Engineer: The target is the RNA polymerase sigma factor 70 region 4 type 2 domain-containing protein, from Archaea.
Target sequence: MKNNKKKEEYISIPSHVLKDRTLSVLEALVEYLKEKQNLTYHEISILINRDERNIWTVYSRAKKKRENARKRNKK
Starting antibody, heavy and light variable chains: VH: QVQLVESGGGLVQPGGSLRLSCAASGFTFSNGPMSWVRQAPGKGLEWVSAILGNLGLTYYADSVKGRFTISRDNSKNTLYLQMNSLRAEDTAVYYCARLVEGKGPQVYFYVWGQGTLVTVSS VL: QSALTQPASVSGSPGQSITISCTGTSSDVGSYSYVSWYQQHPGKAPKLMIYGDSNRPSGVSNRFSGSKSGNTASLTISGLQAGDEADYYCSSYVSNEIRYVFGTGTKVEIK

Here is the predicted structure of the unmutated complex.
């Protein structure tokens, strides 16, 4: 079953994406691809060769870590 | 207000070609996934094609692969469906839809256009 | 390119509750996927009623609820009203294959 146009893209990642130590490297990468490059989970899964469900989990962890860090700063 | 408006439907002979357009307003759909869904008269909904985020990956139902091409022009906020080698079974109302990702790897059809009728007949 | 199975029609009296089933496999309805539901009045575009198995978008009445057990998703409409008379479709996204599937559709009739 051929349900795609087979195309793998190359995307540059600015080094500053990894400066924030709140997140792991993978979390920072996925967050950048999701939010700054507006990629779907499937596009990210193709780009970095990981399962879509794993990509969603990584992104969810990143968002939770951001939320927790913000709450800690307010207290 | 988010709105999708399809155009370009009409009567075409078998083997002919037609290009559908879907103009978006009330949001910028650049980098967001979009889809075409069709409905033959008196029949159910059938997914046709999707174009995903900023990489622009494209996917098609088996029934249209090799004949239909989805594309978009983000500067015009417009989605296209180029339909070639049309067949009678392609007769349908074609809807443009915005896809949204939910939690988990879920995708659903959030906003729909009003549809444009394509009739493939001799 | 299989469709998800729905009953052709379901009927109920005003004020009653009805349930529409949507049956597939483990990969398209079961634990590895999520179901959405769409309402379509004659001559109109579909409208999203439920996403993620059970979530209602803003503006959808709480008379509409979604659930899932095994490989069957269900849409329940409580307090049936004349405006609920429409066709209803389930849909799912089959991840890793980028395949979107609709159910066969169910006509809801008020009697």
């Amino acid at each position: 079953m051929k349900n795609n146009k087979k195309k793998e893209e190359y995307i540059s990642i600015p080094s500053h994406v990894l400066k924030d130590r709140t997140l792991s490297v993978l979390e920072a990468l996925v967050e950048y691809l999701k939010e700054k490059q507006n990629l779907t989970y499937h596009e990210i899964s193709i780009l970095i060769n990981r399962d879509e469900r794993n990509i969603w989990t990584v992104y969810s962890r990143a968002k939770k870590k951001r939320e927790n860090a913000r709450k800690r700063n307010k207290k | 207000q988010v709105q999708l408006v399809e155009s370009g439907g009409g009567l075409v002979q078998p083997g002919g070609s037609l290009r559908l357009s879907c103009a978006a307003s009330g949001f910028t759909f650049s980098n967001g996934p979009m889809s075409w869904v069709r409905q033959a008269p008196g029949k159910g909904l059938e997914w046709v094609s999707a174009i995903l985020g900023n990489l622009g990956l494209t996917y098609y139902a088996d029934s249209v692969k090799g004949r239909f091409t989805i594309s978009r022009d983000n500067s015009k906020n417009t989605l296209y469906l180029q339909m070639n080698s049309l067949r009678a079974e392609d007769t349908a109302v074609y809807y443009c839809a915005r896809l949204v990702e939910g939690k988990g790897p879920q995708v659903y059809f959030y906003v729909w256009g009003q549809g444009t009728l394509v009739t493939v007949s001799s | 390119q299989s469709a998800l199975t729905q009953p052709a029609s379901v009927s109920g009296s005003p004020g009653q509750s009805i349930t529409i089933s949507c049956t597939g496999t483990s990969s398209d309805v079961g634990s590895y996927s999520y179901v959405s539901w769409y309402q379509q009045h004659p001559g109109k575009a579909p409208k999203l009623m439920i996403y993620g198995d059970s979530n209602r978008p803003s503006g959808v009445s709480n008379r509409f609820s979604g659930s899932k057990s095994g490989n069957t998703a269900s849409l329940t409409i409580s307090g049936l009203q004349a405006g609920d008379e429409a066709d209803y479709y389930c849909s799912s996204y089959v991840s890793n294959e980028i395949r979107y599937v609709f159910g066969t559709g169910t006509k809801v009739e008020i009697k």
Residues are numbered sequentially along each chain. Structures and binding outcomes alike are computed, not measured: every verdict here is a prediction that rests on a modelled interface.

Engineer: Trial 1 is light I98->P, in CDR-L3. In the starting design, I98 packs against H42 of the target. Would the I98->P variant outcompete the running best, which for now is the starting design?

Analyst: Yes, plausibly it would; the prediction favors it, and light P98 is carried forward. The new proline still packs against target H42, so the contacts don't explain the gain. Proline is more rigid than isoleucine and may steady the loop, but that is only an inference.

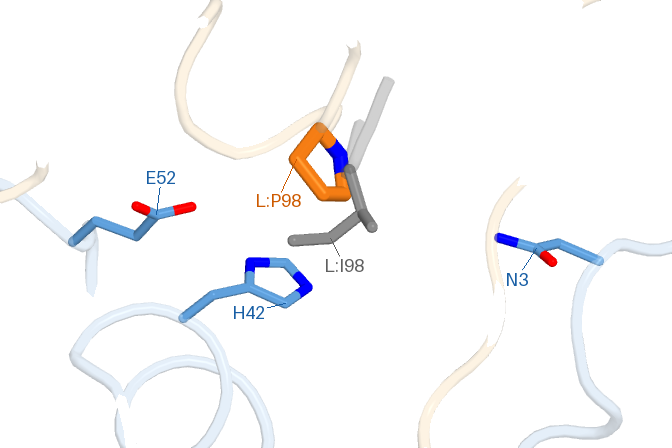
Light I98->P with target residues N3, H42 and E52; the old side chain is gray, the new one orange and the target blue. In every panel, a dashed line is a polar contact in that particular model; the text goes by what most predictions agree on, which may be fewer bonds.

Engineer: Trial 2 is heavy E101->L, in CDR-H3. E101 forms a salt bridge with target K34, packs against T40 and Y41, and its side chain hydrogen-bonds to the backbone of Y41. How does this mutation affect the binder compared with the running best?

Analyst: It probably underperforms the reference, so E101 stays. In the model, L101 keeps only the packing on target T40, and nearby heavy P105 loses its contact with R53. The likely reason is charge: leucine can't pair with a lysine or replace the hydrogen bond.

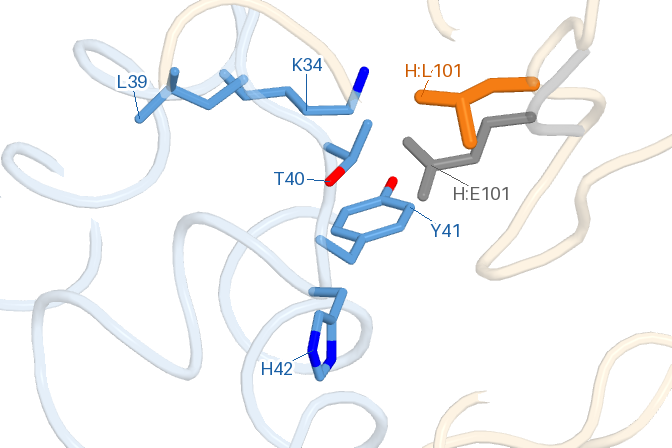
Heavy E101->L with target residues K34, L39, T40, Y41 and H42.

Engineer: Trial 3 is heavy N54->S, in CDR-H2. N54 uses its side chain to hydrogen-bond to the backbone of target Q37, packs on L39, and makes a backbone hydrogen bond to E43. Does the mutation disrupt the binder's association with the target?

Analyst: No, association is predicted to be promoted, and heavy S54 joins light P98 in the running best. The S54 side chain hydrogen-bonds to the backbone of both Q37 and N38, and a backbone-to-backbone bond with N38 appears. Around it, heavy P33 now packs on T40, L55 reaches L39, and G53 makes a backbone hydrogen bond to E43. Serine is smaller than asparagine but still polar, which may let the loop sit closer here.

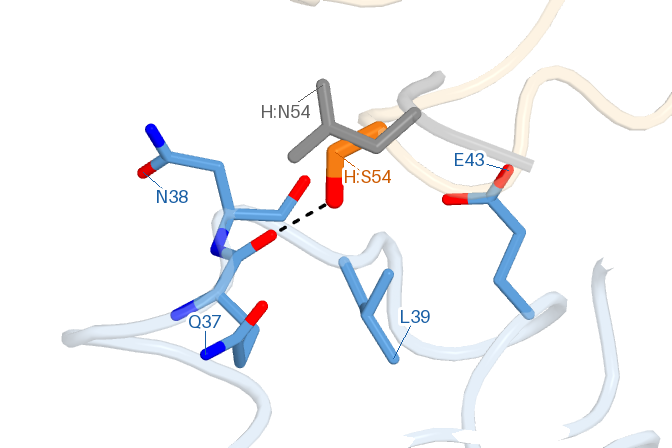
Heavy N54->S with target residues Q37, N38, L39 and E43.

Engineer: Trial 4 is heavy L57->I, also in CDR-H2. L57 packs against target E43 and I46 and makes a backbone hydrogen bond to E43. What is the net effect on binding when the running best is altered this way?

Analyst: A net loss in predicted binding, so L57 stays. I57 still packs on E43 and I46, but the backbone hydrogen bond to E43 is gone. The two side chains are equally greasy, so the difference probably lies in shape: isoleucine branches closer to the backbone.

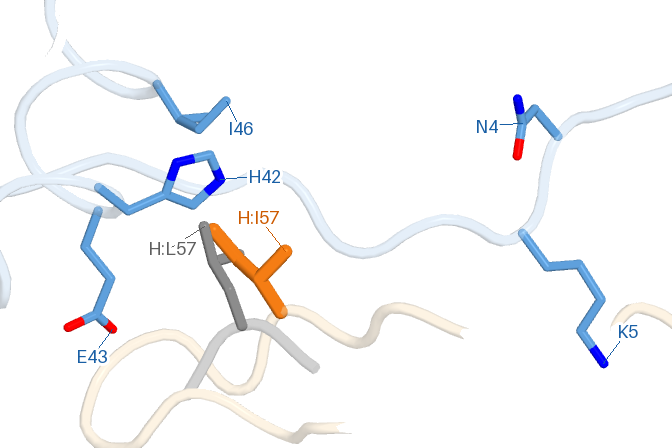
Heavy L57->I with target residues N4, K5, H42, E43 and I46.

Engineer: Trial 5 puts a polar residue at the same place, heavy L57->N. The leucine's contacts are as before: packing on target E43 and I46, plus the backbone bond to E43. How does this variant fare against the target?

Analyst: It is predicted to fare worse than the running best, and L57 stays again. N57 only grazes target K5, K7 and I46. Two light-chain contacts appear, Y34 on W56 and N96 on E52, but heavy P33 leaves T40, G53 loses its bond to E43, and S54 loses its bond to the backbone of Q37. Asparagine is a poor stand-in for a greasy side chain beside I46, which probably accounts for much of the loss.

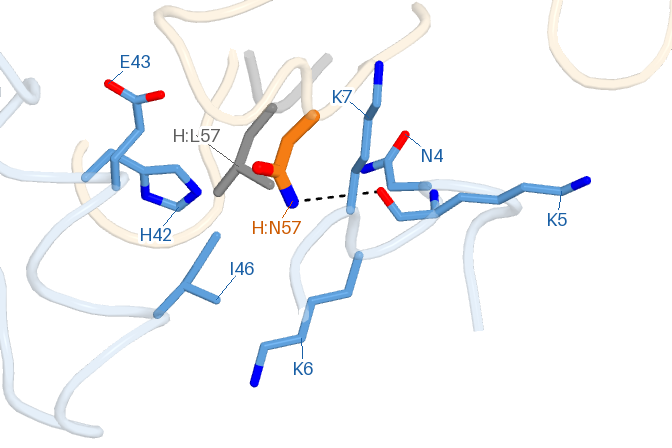
Heavy L57->N with target residues N4, K5, K6, K7, H42, E43 and I46.

Engineer: Trial 6 moves to heavy L55->N, in CDR-H2. L55 packs on target L39, E43 and L47, and its backbone hydrogen-bonds to E43. Would the L55->N variant outcompete the running best?

Analyst: No, plausibly it would lose, and by a large margin; L55 stays. The modelled binder shifts on the target, and N55 has little more than a glancing contact with Q37. Heavy P33, L52 and G53 lose contacts with T40, H42 and E43 respectively, while heavy Y59 and light Y93 and V94 pick up new ones. The likely cause is polarity: asparagine can't replace leucine's packing against L39 and L47.

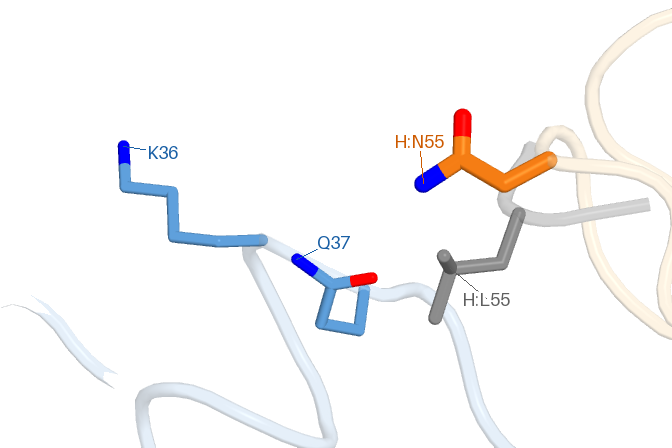
Heavy L55->N with target residues K36 and Q37, the old binder laid onto the new pose.

Engineer: Trial 7 is heavy L55->H. The leucine being replaced has the same contacts: target L39, E43 and L47, and the backbone bond to E43. How does the larger, ring-bearing histidine compare with the running best?

Analyst: It probably underperforms the reference, again by a lot, and L55 stays. The binding pose shifts here too. H55 packs on target I11 but gives up all of the leucine's listed contacts, and heavy S54 loses both of its bonds to the backbone of N38. Histidine has bulk, but it is more polar than leucine, which probably suits this greasy spot less well.

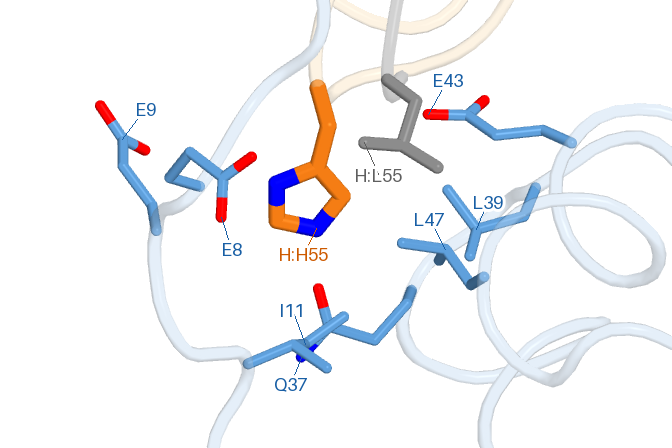
Heavy L55->H with target residues E8, E9, I11, Q37, L39, E43 and L47.

Engineer: Trial 8 is heavy T58->D, in CDR-H2. T58 has no steady contact with the target. Does adding a negative charge there disrupt association?

Analyst: Yes, association is predicted to be disrupted, and T58 stays. D58 comes only marginally close to target K7, without a salt bridge. Heavy S30 gains a backbone hydrogen bond to N38, but L57 loses its backbone bond to E43 and P105 its packing on Y41. Those losses fit the result, though the contacts don't show why this mutation causes them.

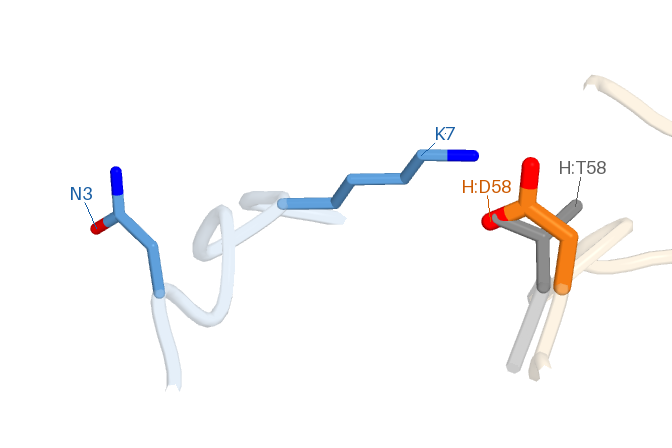
Heavy T58->D with target residues N3 and K7.

Engineer: Trial 9 returns to CDR-H3 with heavy E101->D. E101 has its salt bridge with target K34, packing on T40 and Y41, and a side-chain hydrogen bond to the backbone of Y41. Aspartate keeps the charge but is shorter. What is the net effect on binding?

Analyst: A net loss in predicted binding, so E101 stays. D101 keeps every one of those contacts and even adds a backbone hydrogen bond to K34. What goes missing is nearby: heavy K103 no longer packs on W56, nor P105 on Y41. Perhaps the shorter side chain draws the loop into a less favorable position.

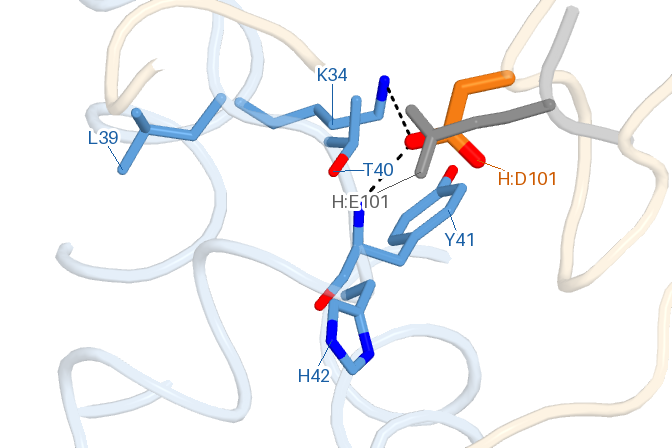
Heavy E101->D with target residues K34, L39, T40, Y41 and H42.

Engineer: Trial 10 is light S95->Y, in CDR-L3. S95 packs against target E52. How does the tyrosine variant fare?

Analyst: It is predicted to fare about equally, so the running best keeps S95. Y95 packs on both E52 and R53 and hydrogen-bonds to R53, yet heavy P105 loses its packing on Y41 and W56. The larger side chain's gains may simply be offset by those losses.

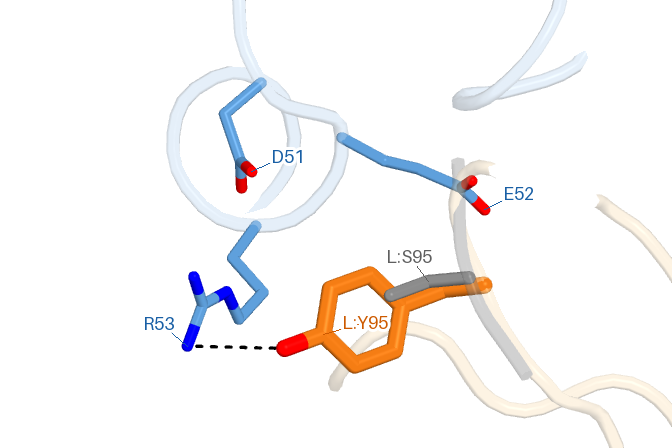
Light S95->Y with target residues D51, E52 and R53.

Engineer: Trial 11 is heavy L55->R. As before, L55 packs on target L39, E43 and L47 and has a backbone bond to E43. Arginine is long and positively charged, and E43 is acidic. Would this variant outcompete the running best?

Analyst: No, plausibly it would lose, and the predicted drop is large; L55 stays. R55 forms no salt bridge with E43 and merely skims target E9 and Y10. Heavy P33 loses T40, and S54 loses its bonds to the backbone of N38. A charged side chain probably can't make up for the lost greasy packing.

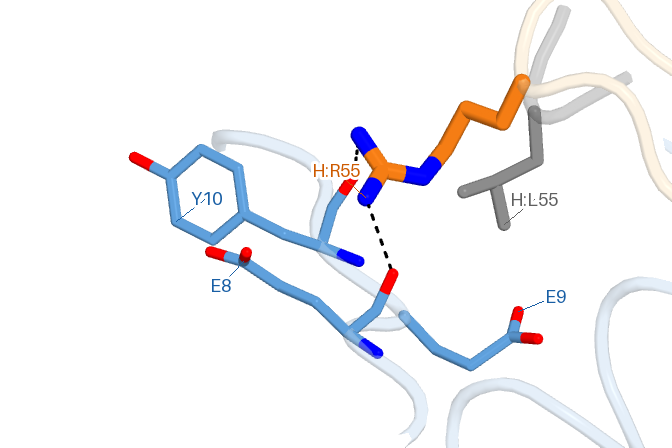
Heavy L55->R with target residues E8, E9 and Y10, the old binder laid onto the new pose.

Engineer: Trial 12 is light Y93->F, in CDR-L3. Y93 hydrogen-bonds to target E52 and packs against it. Phenylalanine keeps the ring and drops only the hydroxyl. How does it compare with the running best?

Analyst: It probably underperforms the reference, and heavily, so Y93 stays. F93 packs on target H42 instead of E52. Heavy S54 also loses its bonds to the backbone of N38, and G56 its backbone bond to E43. Since the hydroxyl is the only group removed, the hydrogen bond to E52 is probably what matters.

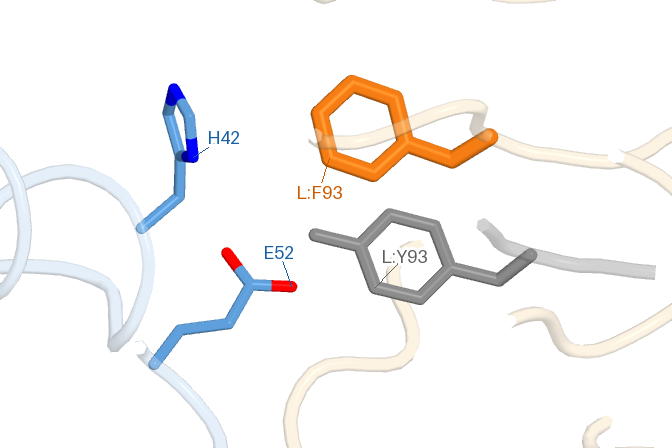
Light Y93->F with target residues H42 and E52.

Engineer: Trial 13 is light Y93->L, which removes the ring as well as the hydroxyl. The tyrosine starts from the same hydrogen bond and packing on target E52. Does the change disrupt association?

Analyst: Yes, association is predicted to be strongly disrupted, and Y93 stays. L93 also turns to target H42. Light S31 gains a backbone hydrogen bond to R53, but heavy P33 loses T40, L52 loses H42, and S54 loses its backbone-to-backbone bond with N38. Leucine, like phenylalanine, can't hydrogen-bond to E52 through its side chain, which probably explains much of the loss.

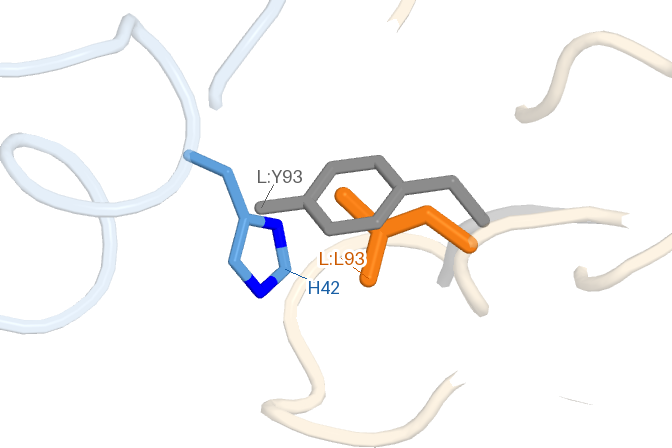
Light Y93->L with target residue H42, the old binder laid onto the new pose.

Engineer: Trial 14 is heavy G56->D, in CDR-H2. G56 makes a backbone hydrogen bond to target E43. What is the net effect on binding of putting an acid there?

Analyst: A net loss in predicted binding, so G56 stays. D56 loses the backbone bond and has only a faint contact with E43. Light Y34 and N96 gain packing on W56 and E52, while heavy P33, G53 and S54 lose contacts with T40, E43 and Q37. Two negative charges close together probably repel.

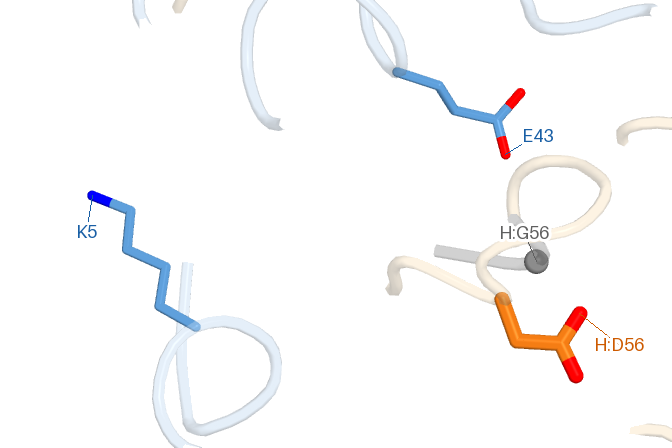
Heavy G56->D with target residues K5 and E43.

Engineer: Trial 15 is heavy S54->L. S54 uses its side chain to hydrogen-bond to the backbone of target Q37 and N38, shares a backbone-to-backbone bond with N38, and packs on N38. How does leucine fare?

Analyst: It is predicted to fare worse, and S54 stays. L54 packs on target L39 and makes a backbone bond to E43, but the bonds to Q37 and N38 vanish. Heavy L55 swaps L39 for E9, P33 loses T40 and G56 its bond to E43, while light N96 gains packing on E52. Leucine's side chain can't hydrogen-bond, a likely handicap beside exposed backbone.

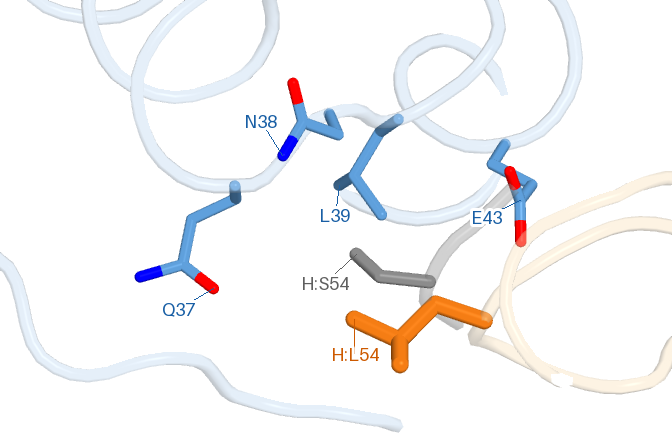
Heavy S54->L with target residues Q37, N38, L39 and E43.

Engineer: Trial 16 is light Y32->E, in CDR-L1. Y32 packs against target R53. Would the glutamate variant outcompete the running best?

Analyst: Yes, plausibly it would, and light E32 is carried forward. In the model, E32 replaces the packing with a salt bridge to target R53. Opposite charges attract, which probably favors glutamate over tyrosine here.

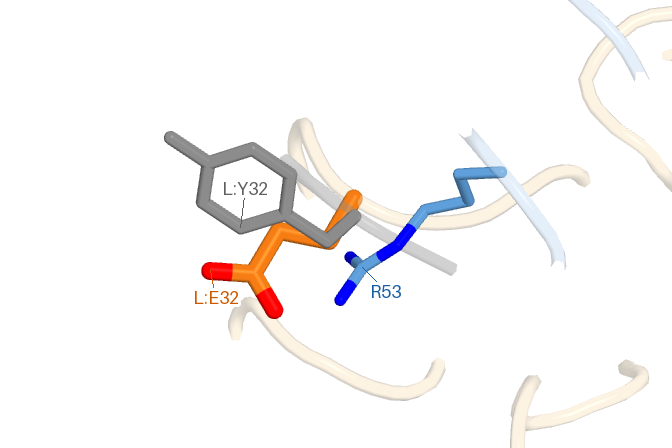
Light Y32->E with target residue R53.

Engineer: That was the last trial. Which design is the overall best?

Analyst: The one that combines light I98->P, heavy N54->S and light Y32->E. It is predicted to bind far better than the starting design.
Best design, heavy and light variable chains: VH: QVQLVESGGGLVQPGGSLRLSCAASGFTFSNGPMSWVRQAPGKGLEWVSAILGSLGLTYYADSVKGRFTISRDNSKNTLYLQMNSLRAEDTAVYYCARLVEGKGPQVYFYVWGQGTLVTVSS VL: QSALTQPASVSGSPGQSITISCTGTSSDVGSESYVSWYQQHPGKAPKLMIYGDSNRPSGVSNRFSGSKSGNTASLTISGLQAGDEADYYCSSYVSNEPRYVFGTGTKVEIK

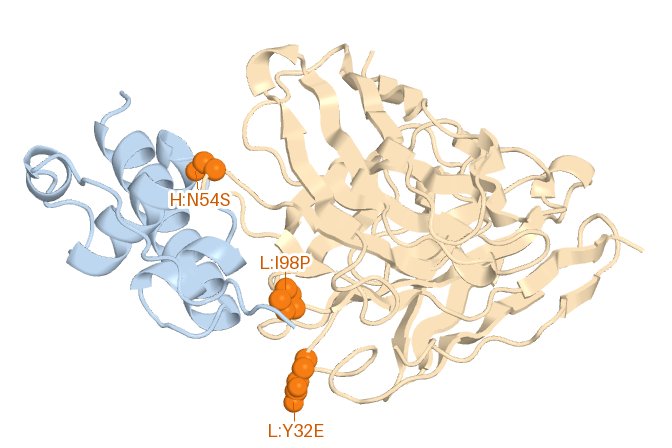
The whole final complex, with the target pale blue, the binder pale orange and the side chains that differ from the start as orange spheres.

Engineer: What does this target want from a binder?

Analyst: The predictions favor a greasy heavy-chain CDR-H2 with leucine at 55 and 57. L55 packs on target I11, L39 and E43 in the final model, and asparagine, histidine and arginine there all bring large predicted losses. L57 sits on E43 and I46, where even isoleucine ranks lower. Between them, the predictions favor glycine at 56 over aspartate, and at 54 a small polar serine that bonds to the target's backbone, over asparagine or leucine.

Charge has to be placed with care. Glutamate suits heavy 101, facing K34, and light 32, facing R53. Aspartate at 101 keeps the salt bridge and still ranks lower, so length seems to matter too. Acids at heavy 56 and 58 are best avoided.

On the light chain, keep tyrosine at 93 for its hydrogen bond to E52; losing the hydroxyl alone is predicted to be costly. Proline is favored at 98 for reasons the contacts leave open, and 95 seems to tolerate either serine or tyrosine. Heavy L52, Y59, K103 and P105 also touch the target in the final model, but no trial changes them, so their preferences remain untested.